The target is the bacterial Ig-like SoxY domain-containing protein.

Target sequence: MSRRQMLWRVGAAGLVALWPAGGWTTQETVQQAIRQRIGAREPQAGGMTVTLPKIAETGNSVPLTVTVDSAMTREDHVLRIHVFVPGNPEPVAATYHLGVRAGKAQIGTQIRLARSQTVLAMAEMNDGSVRSGSASIIVTLGACVDEIWTD

Starting minibinder sequence: MSRAKEYAEKLAEYGKKKYPNLKFKALDEDGYSFTFEFESNDPDDPDYIIVEMNLDYTSPLYFKVVFDGKELEFELFQ

The two are predicted to dock like this:
């Protein structure tokens, strides 16, 4: 058994207090989630748009639109759109699997954001390339992200 | 029945009423997501969209996708 598995006992270490709030652990978690979805491929910024409001009073229900610049033909189409929320406790919000007949690579939803963050989307293209887009948002009152949506 | 499955079934019923020319399936969910599928009713050109939603972070109450060149909108407000 590793003593490091009891990290909550390290409270007086001082070195932990030097880490930026949320940056170290959240960055490693989102990088792992990205690697699990796209493997070793390097996402290329551009060719898609992530739309969020610049400011939300609450993170409970924030509108999100993702559009990928693709004609959605057999020769040029989106296979999957992944949405990542790196400022939340778990970084993956959704994955959309598209067929060519969609005709437009566009999705809209509402997301919960625990805090101000940069929301990241990635599109896997049929040629094996990966596109990325992002949008930053200020959230005045963060959502409780461990609750199930209710009516 | 899980809460995610209940939402997927409500979405399918909503879709049947609003978009009767499409097929909808609620698929299995795990602890963080549920899956909802739209299927073409065109036997000569079948296609689909599959949506995997993490219920902690995305709303099953409202979403939009494009299918067959047309915007589909789903709303489960009370």
């Amino acid at each position: 058994m590793s003593r490091r598995q009891m990290l909550w006992r390290v409270g007086a270490a001082g070195l932990v207090a030097l880490w930026p709030a949320g940056g170290w652990t959240t960055q490693e978690t989102v990088q792992q989630a990205i690697r699990q979805r796209i493997g070793a491929r390097e996402p290329q910024a551009g060719g898609m748009t992530v739309t969020l409001p610049k400011i939300a009073e609450t993170g409970n229900s924030v509108p999100l639109t993702v559009t990928v610049d693709s004609a959605m033909t057999r020769e040029d189409h989106v296979l999957r759109i992944h949405v990542f929320v790196p400022g939340n406790p778990e970084p993956v919000a959704a994955t959309y699997h598209l067929g060519v007949r969609a005709g437009k690579a566009q999705i809209g939803t509402q997301i919960r954001l625990a805090r101000s963050q940069t929301v990241l989307a990635m599109a896997e293209m049929n040629d094996g390339s990966v596109r990325s887009g992002s949008a930053s948002i200020i959230v005045t009152l963060g959502a409780c992200v461990d609750e199930i949506w209710t009516d | 029945m899980s809460r995610a499955k209940e939402y997927a079934e409500k979405l399918a019923e909503y879709g049947k009423k609003k978009y009767p020319n499409l097929k909808f399936k609620a698929l299995d969910e795990d602890g963080y997501s549920f899956t909802f599928e739209f299927e073409s009713n065109d036997p000569d050109d079948p296609d689909y969209i599959i949506v995997e939603m993490n219920l902690d972070y995305t709303s099953p109450l409202y979403f939009k996708v494009v299918f067959d060149g047309k915007e589909l909108e789903f709303e489960l407000f009370q």

All structures and binding effects described here are predicted by computation, not measured.

Problem: In the binder's first helix, Tyr7 hydrogen-bonds to the backbone of target Trp149. What follows from swapping tyrosine 7 to arginine?

Solution: The mutant is a poorer predicted binder, so the starting design remains the parent sequence. Arg7 forms a salt bridge with target Asp151, but the bridge from binder Asp42 to target Arg101 disappears. The new charge pair apparently does not repay the losses.

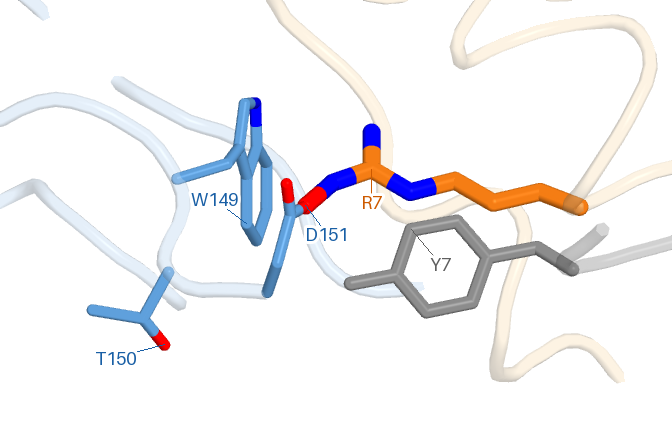
Tyrosine 7 to arginine, with the old side chain gray, the new one orange, and target Trp149, Thr150 and Asp151 blue. Each close-up shows one of several predicted models, with close polar atoms joined by dashes; a bond that most other predictions lack is treated as absent in the text.

Problem: Met53, in the binder's third strand, only grazes target Ala93, Ala94 and Thr109. How does methionine 53 to glutamine fare?

Solution: This mutant is more likely to bind, by the model, and becomes the parent sequence. Gln53 rests against target Tyr96 and hydrogen-bonds to both it and Thr109. An amide probably suits these hydroxyl-bearing neighbors better than methionine's nonpolar tip.

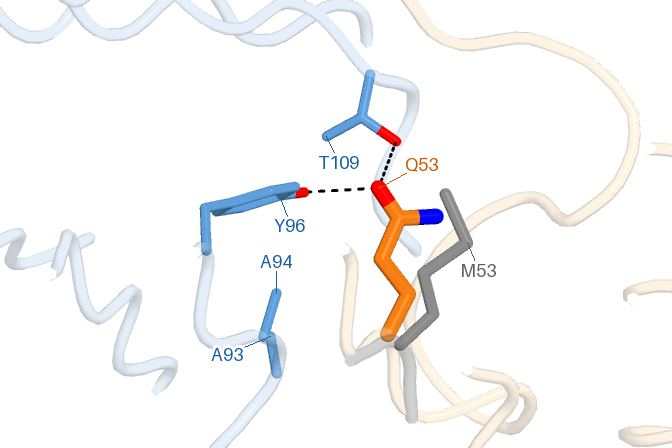
Methionine 53 to glutamine, near target Ala93, Ala94, Tyr96 and Thr109.

Problem: On the binder's fourth strand, Val66 lies against target Lys104. What does valine 66 to phenylalanine do?

Solution: Predicted binding is about the same, and the swap is not kept. The ring reaches target Gln106 as well as Lys104, but covering more of this polar surface seems to add little.

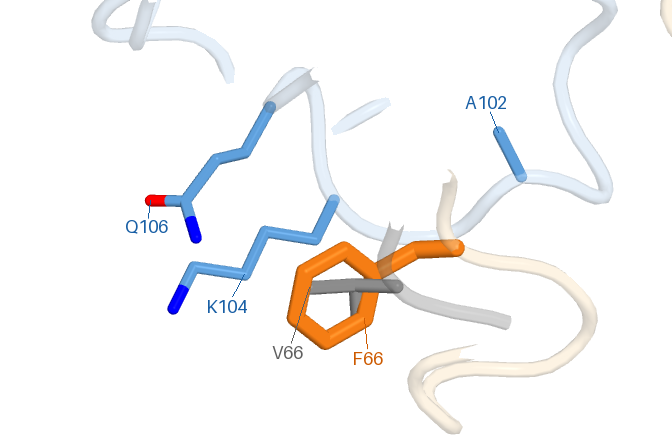
Valine 66 to phenylalanine, beside target Lys104 and Gln106.

Problem: Binder strand residue Val51 touches target Tyr96. In the following loop, Tyr57 nestles among target residues including Asn88, Glu90 and Val145, and Pro60 meets target Trp149. What happens with valine 51 to tyrosine, tyrosine 57 to lysine and proline 60 to tryptophan?

Solution: The result is a far poorer predicted binder and is discarded. The binder shifts, Lys57 finds no lasting partner, Tyr51 hardly reaches the target, and Trp60 lies on target Gln110. Losing the loop's seating may explain this, though no swap can be singled out.

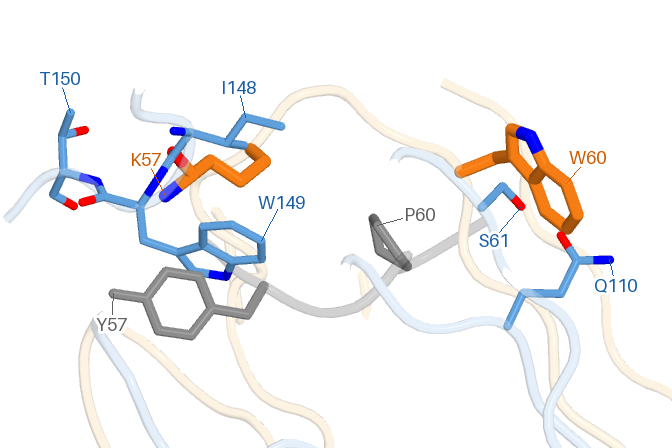
Tyrosine 57 to lysine and proline 60 to tryptophan, with the old binder overlaid on the new pose near target Gln110 and Trp149.

Problem: Binder loop residue Ser59 pairs its backbone with target Gln110 and touches Trp149. The binder's first-strand Glu29 has no steady target partner, and its Leu76 skims target Asp151. What comes of glutamate 29 to isoleucine, serine 59 to aspartate and leucine 76 to valine?

Solution: Together they make a better predicted binder, and all enter the parent sequence. Asp59 holds target Gln110 but leaves Trp149, while Ile29 and Val76 make no lasting contact. Binder Asn54 gains a hydrogen bond to target Glu90, and binder Asp45 releases target Arg101. These mixed changes do not explain the gain.

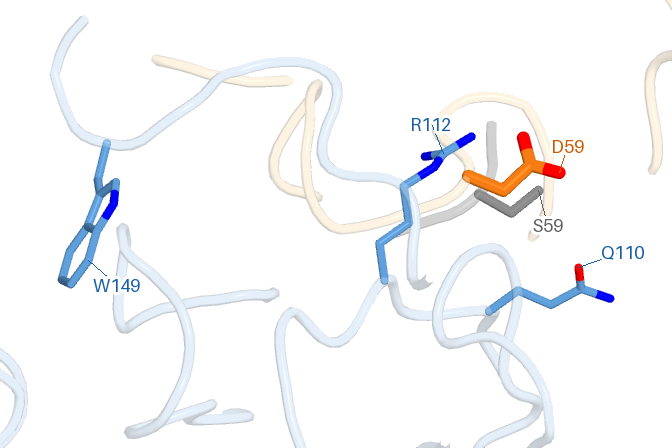
Serine 59 to aspartate, with target Gln110, Arg112 and Trp149.

Problem: Along the binder's fourth strand, Tyr62 covers target Thr109 and Gln110, Val65 brushes target Gln106 and Ile107, and Val66 meets target Lys104. How do tyrosine 62 to histidine, valine 65 to glutamine and valine 66 to aspartate perform?

Solution: By the model, binding is much less likely, and the parent sequence stays. Gln65 reaches target Tyr96 and the Gln106 backbone, but His62 loses target Thr109, and binder Gln53 no longer lies against target Tyr96. Replacing strand-favoring valines with polar residues may also unsettle the strand.

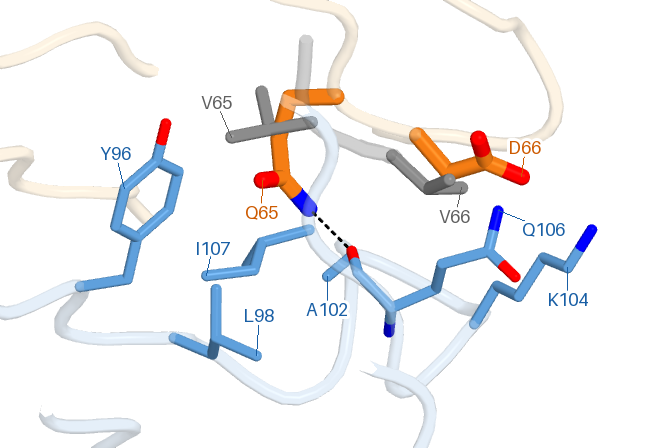
Valine 65 to glutamine and valine 66 to aspartate, near target Tyr96, Lys104 and Gln106.

Problem: The binder's third-strand Ile49 contacts target Leu98, its Asp59 pairs with target Gln110, and its fifth-strand Glu71 grazes target Gln106. What is the effect of isoleucine 49 to phenylalanine, aspartate 59 to leucine and glutamate 71 to phenylalanine?

Solution: This far poorer predicted binder is dropped. Phe49 spreads over target Tyr96, Leu98 and Ile107, Phe71 remains marginal, and Leu59 loses the backbone bond to target Gln110. Extra hydrophobic contact seemingly cannot offset a loosened loop.

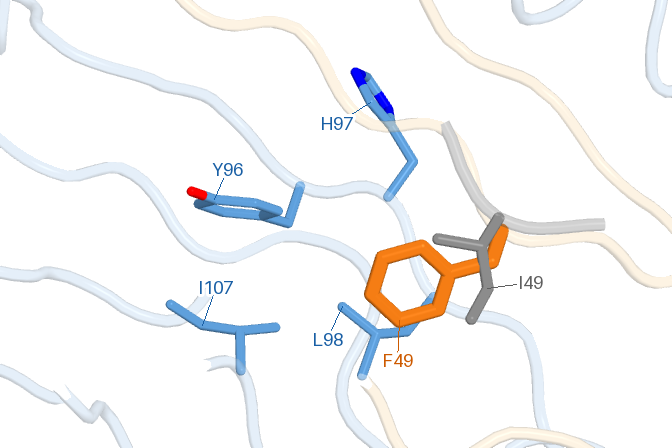
Isoleucine 49 to phenylalanine, with the old binder overlaid on the new pose near target Tyr96, Leu98 and Ile107.

Problem: Binder Glu52 hydrogen-bonds to target His97, its strand neighbor Gln53 bonds to target Tyr96 and Thr109, and binder Tyr57 lies along target Asn88 to Glu90. What results from glutamate 52 to arginine, glutamine 53 to arginine and tyrosine 57 to phenylalanine?

Solution: The model makes this mutant much less likely to bind, so it is set aside. Phe57 keeps a similar seat, but the arginines lose those side-chain hydrogen bonds. Long, positive side chains probably fit this stretch badly.

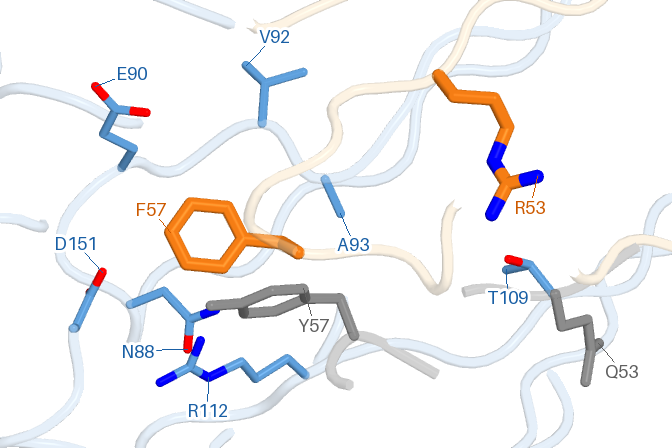
Tyrosine 57 to phenylalanine and glutamine 53 to arginine, with target Asn88, Glu90 and Thr109.

Problem: Neither Phe38, in the binder's second strand, nor its loop residue Leu55 steadily touches the target, while its Asp59 pairs with target Gln110. How do phenylalanine 38 to isoleucine, leucine 55 to isoleucine and aspartate 59 to asparagine fare?

Solution: A better predicted binder results and becomes the parent sequence. Asn59 adds a hydrogen bond to target Gln110 and touches Trp149, to which the binder's Ile55 backbone also bonds. Binder Asp42 and Asp45 regain target Arg101, while Ile38 stays out of contact. A better-seated loop is a plausible cause, but the credit belongs to the set.

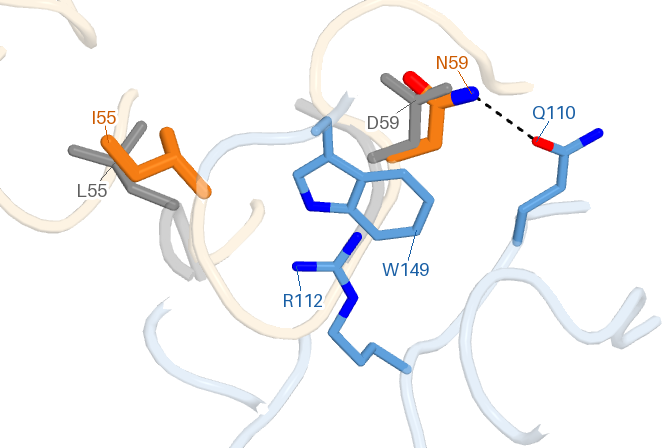
Aspartate 59 to asparagine and leucine 55 to isoleucine, near target Gln110, Arg112 and Trp149.

Problem: Binder loop residue Leu61 lacks a steady partner, while binder Val66 and Phe67 touch target Lys104 and Arg101, respectively. What about leucine 61 to lysine, valine 66 to phenylalanine and phenylalanine 67 to tyrosine?

Solution: The mutant is less likely to bind, by the model, and is not kept. Lys61 forms a salt bridge with target Asp151, Phe66 adds target Gln106, and Tyr67 stays on target Arg101. The contacts leave the decline unexplained.

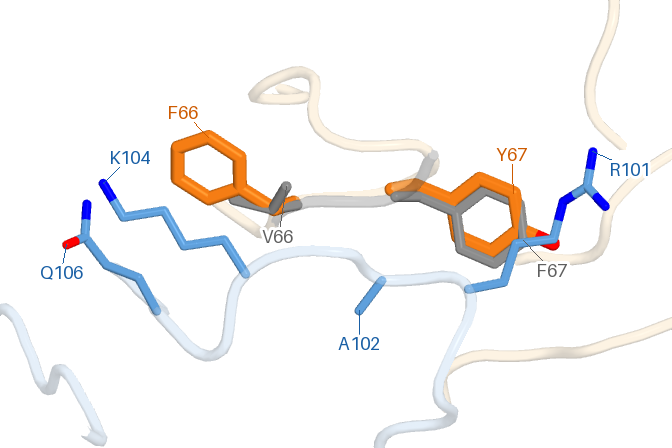
Valine 66 to phenylalanine and phenylalanine 67 to tyrosine, beside target Arg101, Lys104 and Gln106.

Problem: Binder Tyr7 now only brushes target Ile148. Does tyrosine 7 to isoleucine matter?

Solution: It gives a poorer predicted binder, so tyrosine stays. Ile7 has no lasting target contact. Since arginine also fared worse, the ring may help position the helix despite touching little.

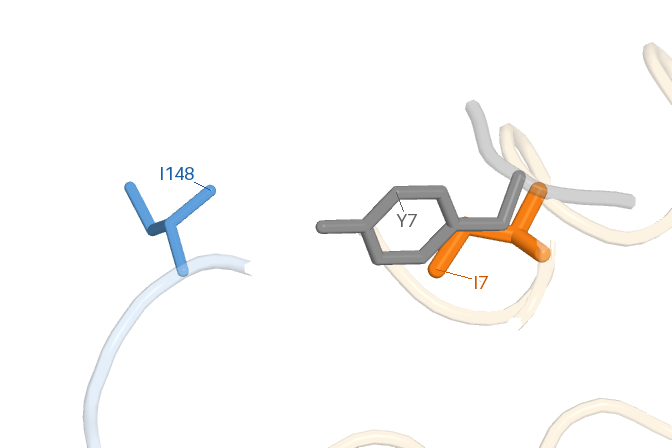
Tyrosine 7 to isoleucine, near target Ile148.

Problem: Binder loop residue Asp42 forms a salt bridge with target Arg101, binder Asn54 pairs with target Ala93, and binder Tyr57 sits by target Asn88 to Glu90. What follows from aspartate 42 to phenylalanine, asparagine 54 to aspartate and tyrosine 57 to aspartate?

Solution: The mutant is about as likely to bind, by the model, and the parent sequence stands. Phe42 leans on target Arg101, Asp54 sits near the like-charged target Glu90, and Asp57 hydrogen-bonds to target Asn88. Backbone bonds to target Ala93 and Arg112 survive, which may explain the tolerance.

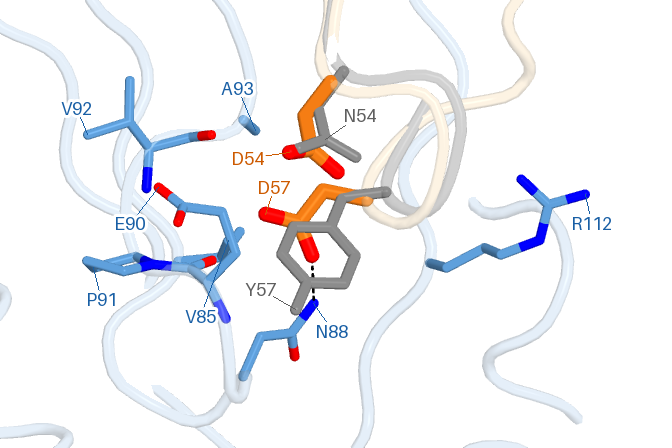
Tyrosine 57 to aspartate and asparagine 54 to aspartate, with target Asn88, Glu90, Ala93 and Arg112.

Problem: In the binder's loops, Asp47 bonds to the backbone of target Val100 and Arg101, while Ile55 and Pro60 engage target Trp149. What do aspartate 47 to asparagine, isoleucine 55 to phenylalanine and proline 60 to glycine do?

Solution: They yield a far poorer predicted binder and are dropped. Asn47 loses target Val100, and binder Phe55, Gly60 and Thr58 lose their links to target Trp149. Glycine's flexibility and phenylalanine's bulk may together disturb the loop.

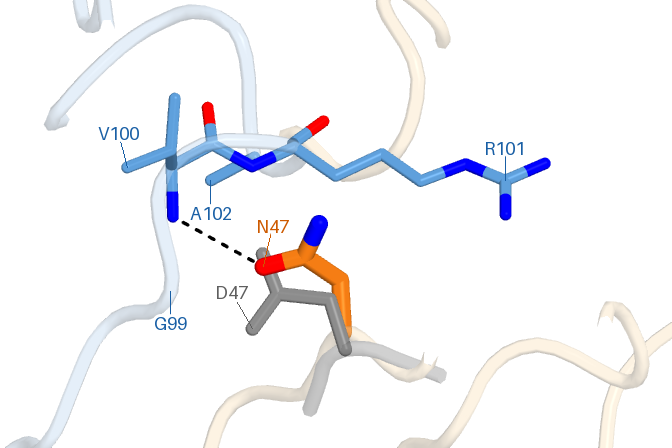
Aspartate 47 to asparagine, beside target Gly99, Val100 and Arg101.

Problem: Binder Tyr7 skims target Ile148, binder loop residue Asp56 lightly touches target residues including Arg112 and Trp149, and binder Phe67 meets target Arg101. How do tyrosine 7 to isoleucine, aspartate 56 to asparagine and phenylalanine 67 to tyrosine perform?

Solution: Binding is less likely, by the model, and none is retained. Asn56 remains peripheral and Tyr67 keeps its partner, but binder Ile55, Thr58 and Asn59 lose contacts with target Trp149. Ile7 was unfavorable alone, so the other swaps need not be responsible.

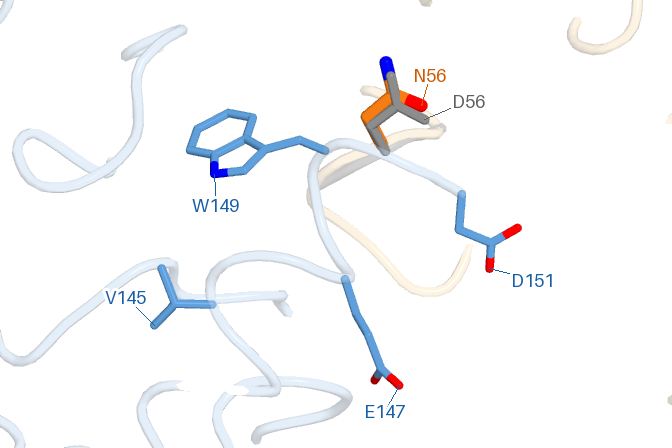
Aspartate 56 to asparagine, near target Val145, Glu147 and Trp149.

Problem: Binder Val51 touches target Tyr96, binder Tyr62 covers target Thr109 and Gln110, and binder loop residue Asp68 forms a salt bridge with target Arg101. What comes of valine 51 to threonine, tyrosine 62 to phenylalanine and aspartate 68 to glutamine?

Solution: The parent sequence stays, as this is a poorer predicted binder. Thr51 keeps its contact, Phe62 loses target Thr109, and Gln68 bonds only through its backbone. Target Arg101 also loses bonds from binder Ser40, Asp42 and Asp45, suggesting that the polar cluster around it matters.

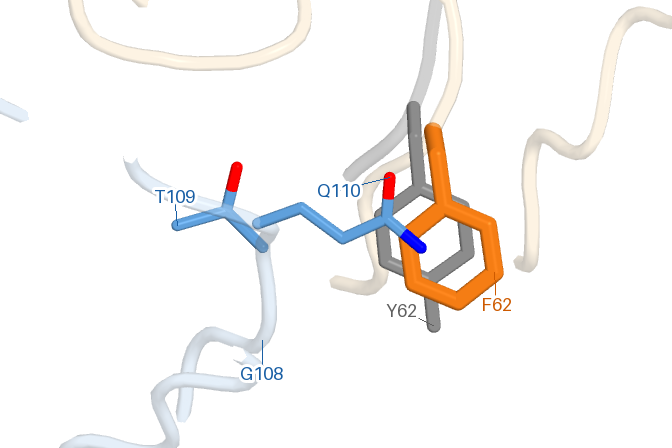
Tyrosine 62 to phenylalanine, with target Gly108, Thr109 and Gln110.

Problem: Binder helix residue Arg3 rests on target Ile148. Binder Thr58 and Asn59 both engage target Trp149, along with target Ala93 and Gln110, respectively. What happens with arginine 3 to phenylalanine, threonine 58 to serine and asparagine 59 to serine?

Solution: The mutant is far less likely to bind, by the model, and is discarded. Phe3 keeps target Ile148, but Ser58 turns to the target's Gln110 backbone, Ser59 moves to target Arg112, and the loop releases target Trp149. Earlier parent sequences held Trp149 with Ser59, so the combination probably causes this rearrangement.

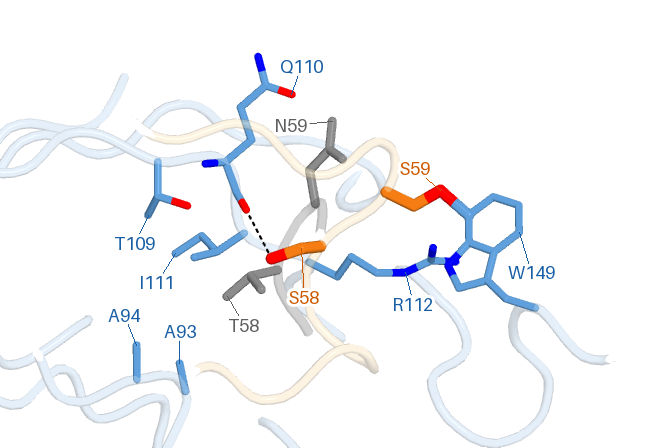
Threonine 58 to serine and asparagine 59 to serine, near target Gln110, Arg112 and Trp149.

Problem: Binder Asp47 grips the target loop at Val100 and Arg101, binder strand residue Ile50 pairs with target His97, and binder Tyr62 lies over target Thr109 and Gln110. What is the effect of aspartate 47 to tyrosine, isoleucine 50 to threonine and tyrosine 62 to serine?

Solution: A poorer predicted binder emerges and is not kept. Tyr47 bonds to the backbone of target Gly99 and Ala102, Thr50 preserves its pairing, and Ser62 bonds to target Gln110. These may not compensate for bonds lost from binder Ser40 and Asp42 to target Arg101, and from binder Gln53 to target Tyr96.

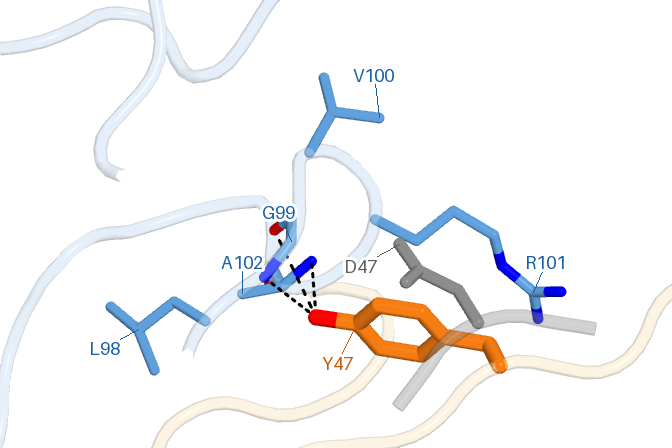
Aspartate 47 to tyrosine, beside target Gly99, Arg101 and Ala102.

The best design overall, a far better predicted binder than the start, carries Ile29, Ile38, Gln53, Ile55, Asn59 and Val76.

Final sequence: MSRAKEYAEKLAEYGKKKYPNLKFKALDIDGYSFTFEIESNDPDDPDYIIVEQNIDYTNPLYFKVVFDGKELEFEVFQ

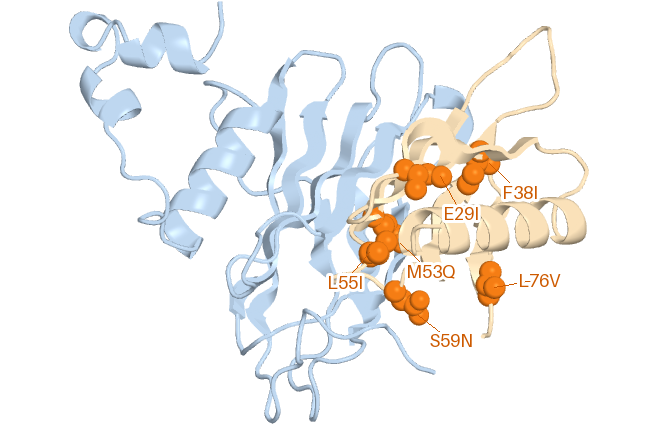
The final complex, with the target pale blue, the binder pale orange, and side chains that differ from the start as orange spheres.

The predictions favor a binder whose third and fourth strands pair backbones with the target along Ala93 to Gly99 and at Gly108. The clearest side-chain gain is glutamine at binder position 53, bonding to target Tyr96 and Thr109. Single swaps also favor tyrosine at position 7 over arginine or isoleucine.

Grouped swaps suggest the rest. The favored binder loop holds target Trp149 and Gln110 with branched Ile55 and Thr58, the neutral amide of Asn59 and rigid Pro60. At binder position 57, the backbone bond to target Arg112 may matter more than the ring. The predictions also favor acidic binder residues at 47 and 68 around target Arg101, glutamate at 52 facing target His97, and tyrosine at 62 over target Thr109 and Gln110.

They disfavor combinations that put arginines at binder positions 52 and 53, make the fourth strand's valines polar, or pull the loop off target Trp149. Neither a new salt bridge to target Asp151 nor a larger ring at binder position 49 or 66 comes with better predicted binding.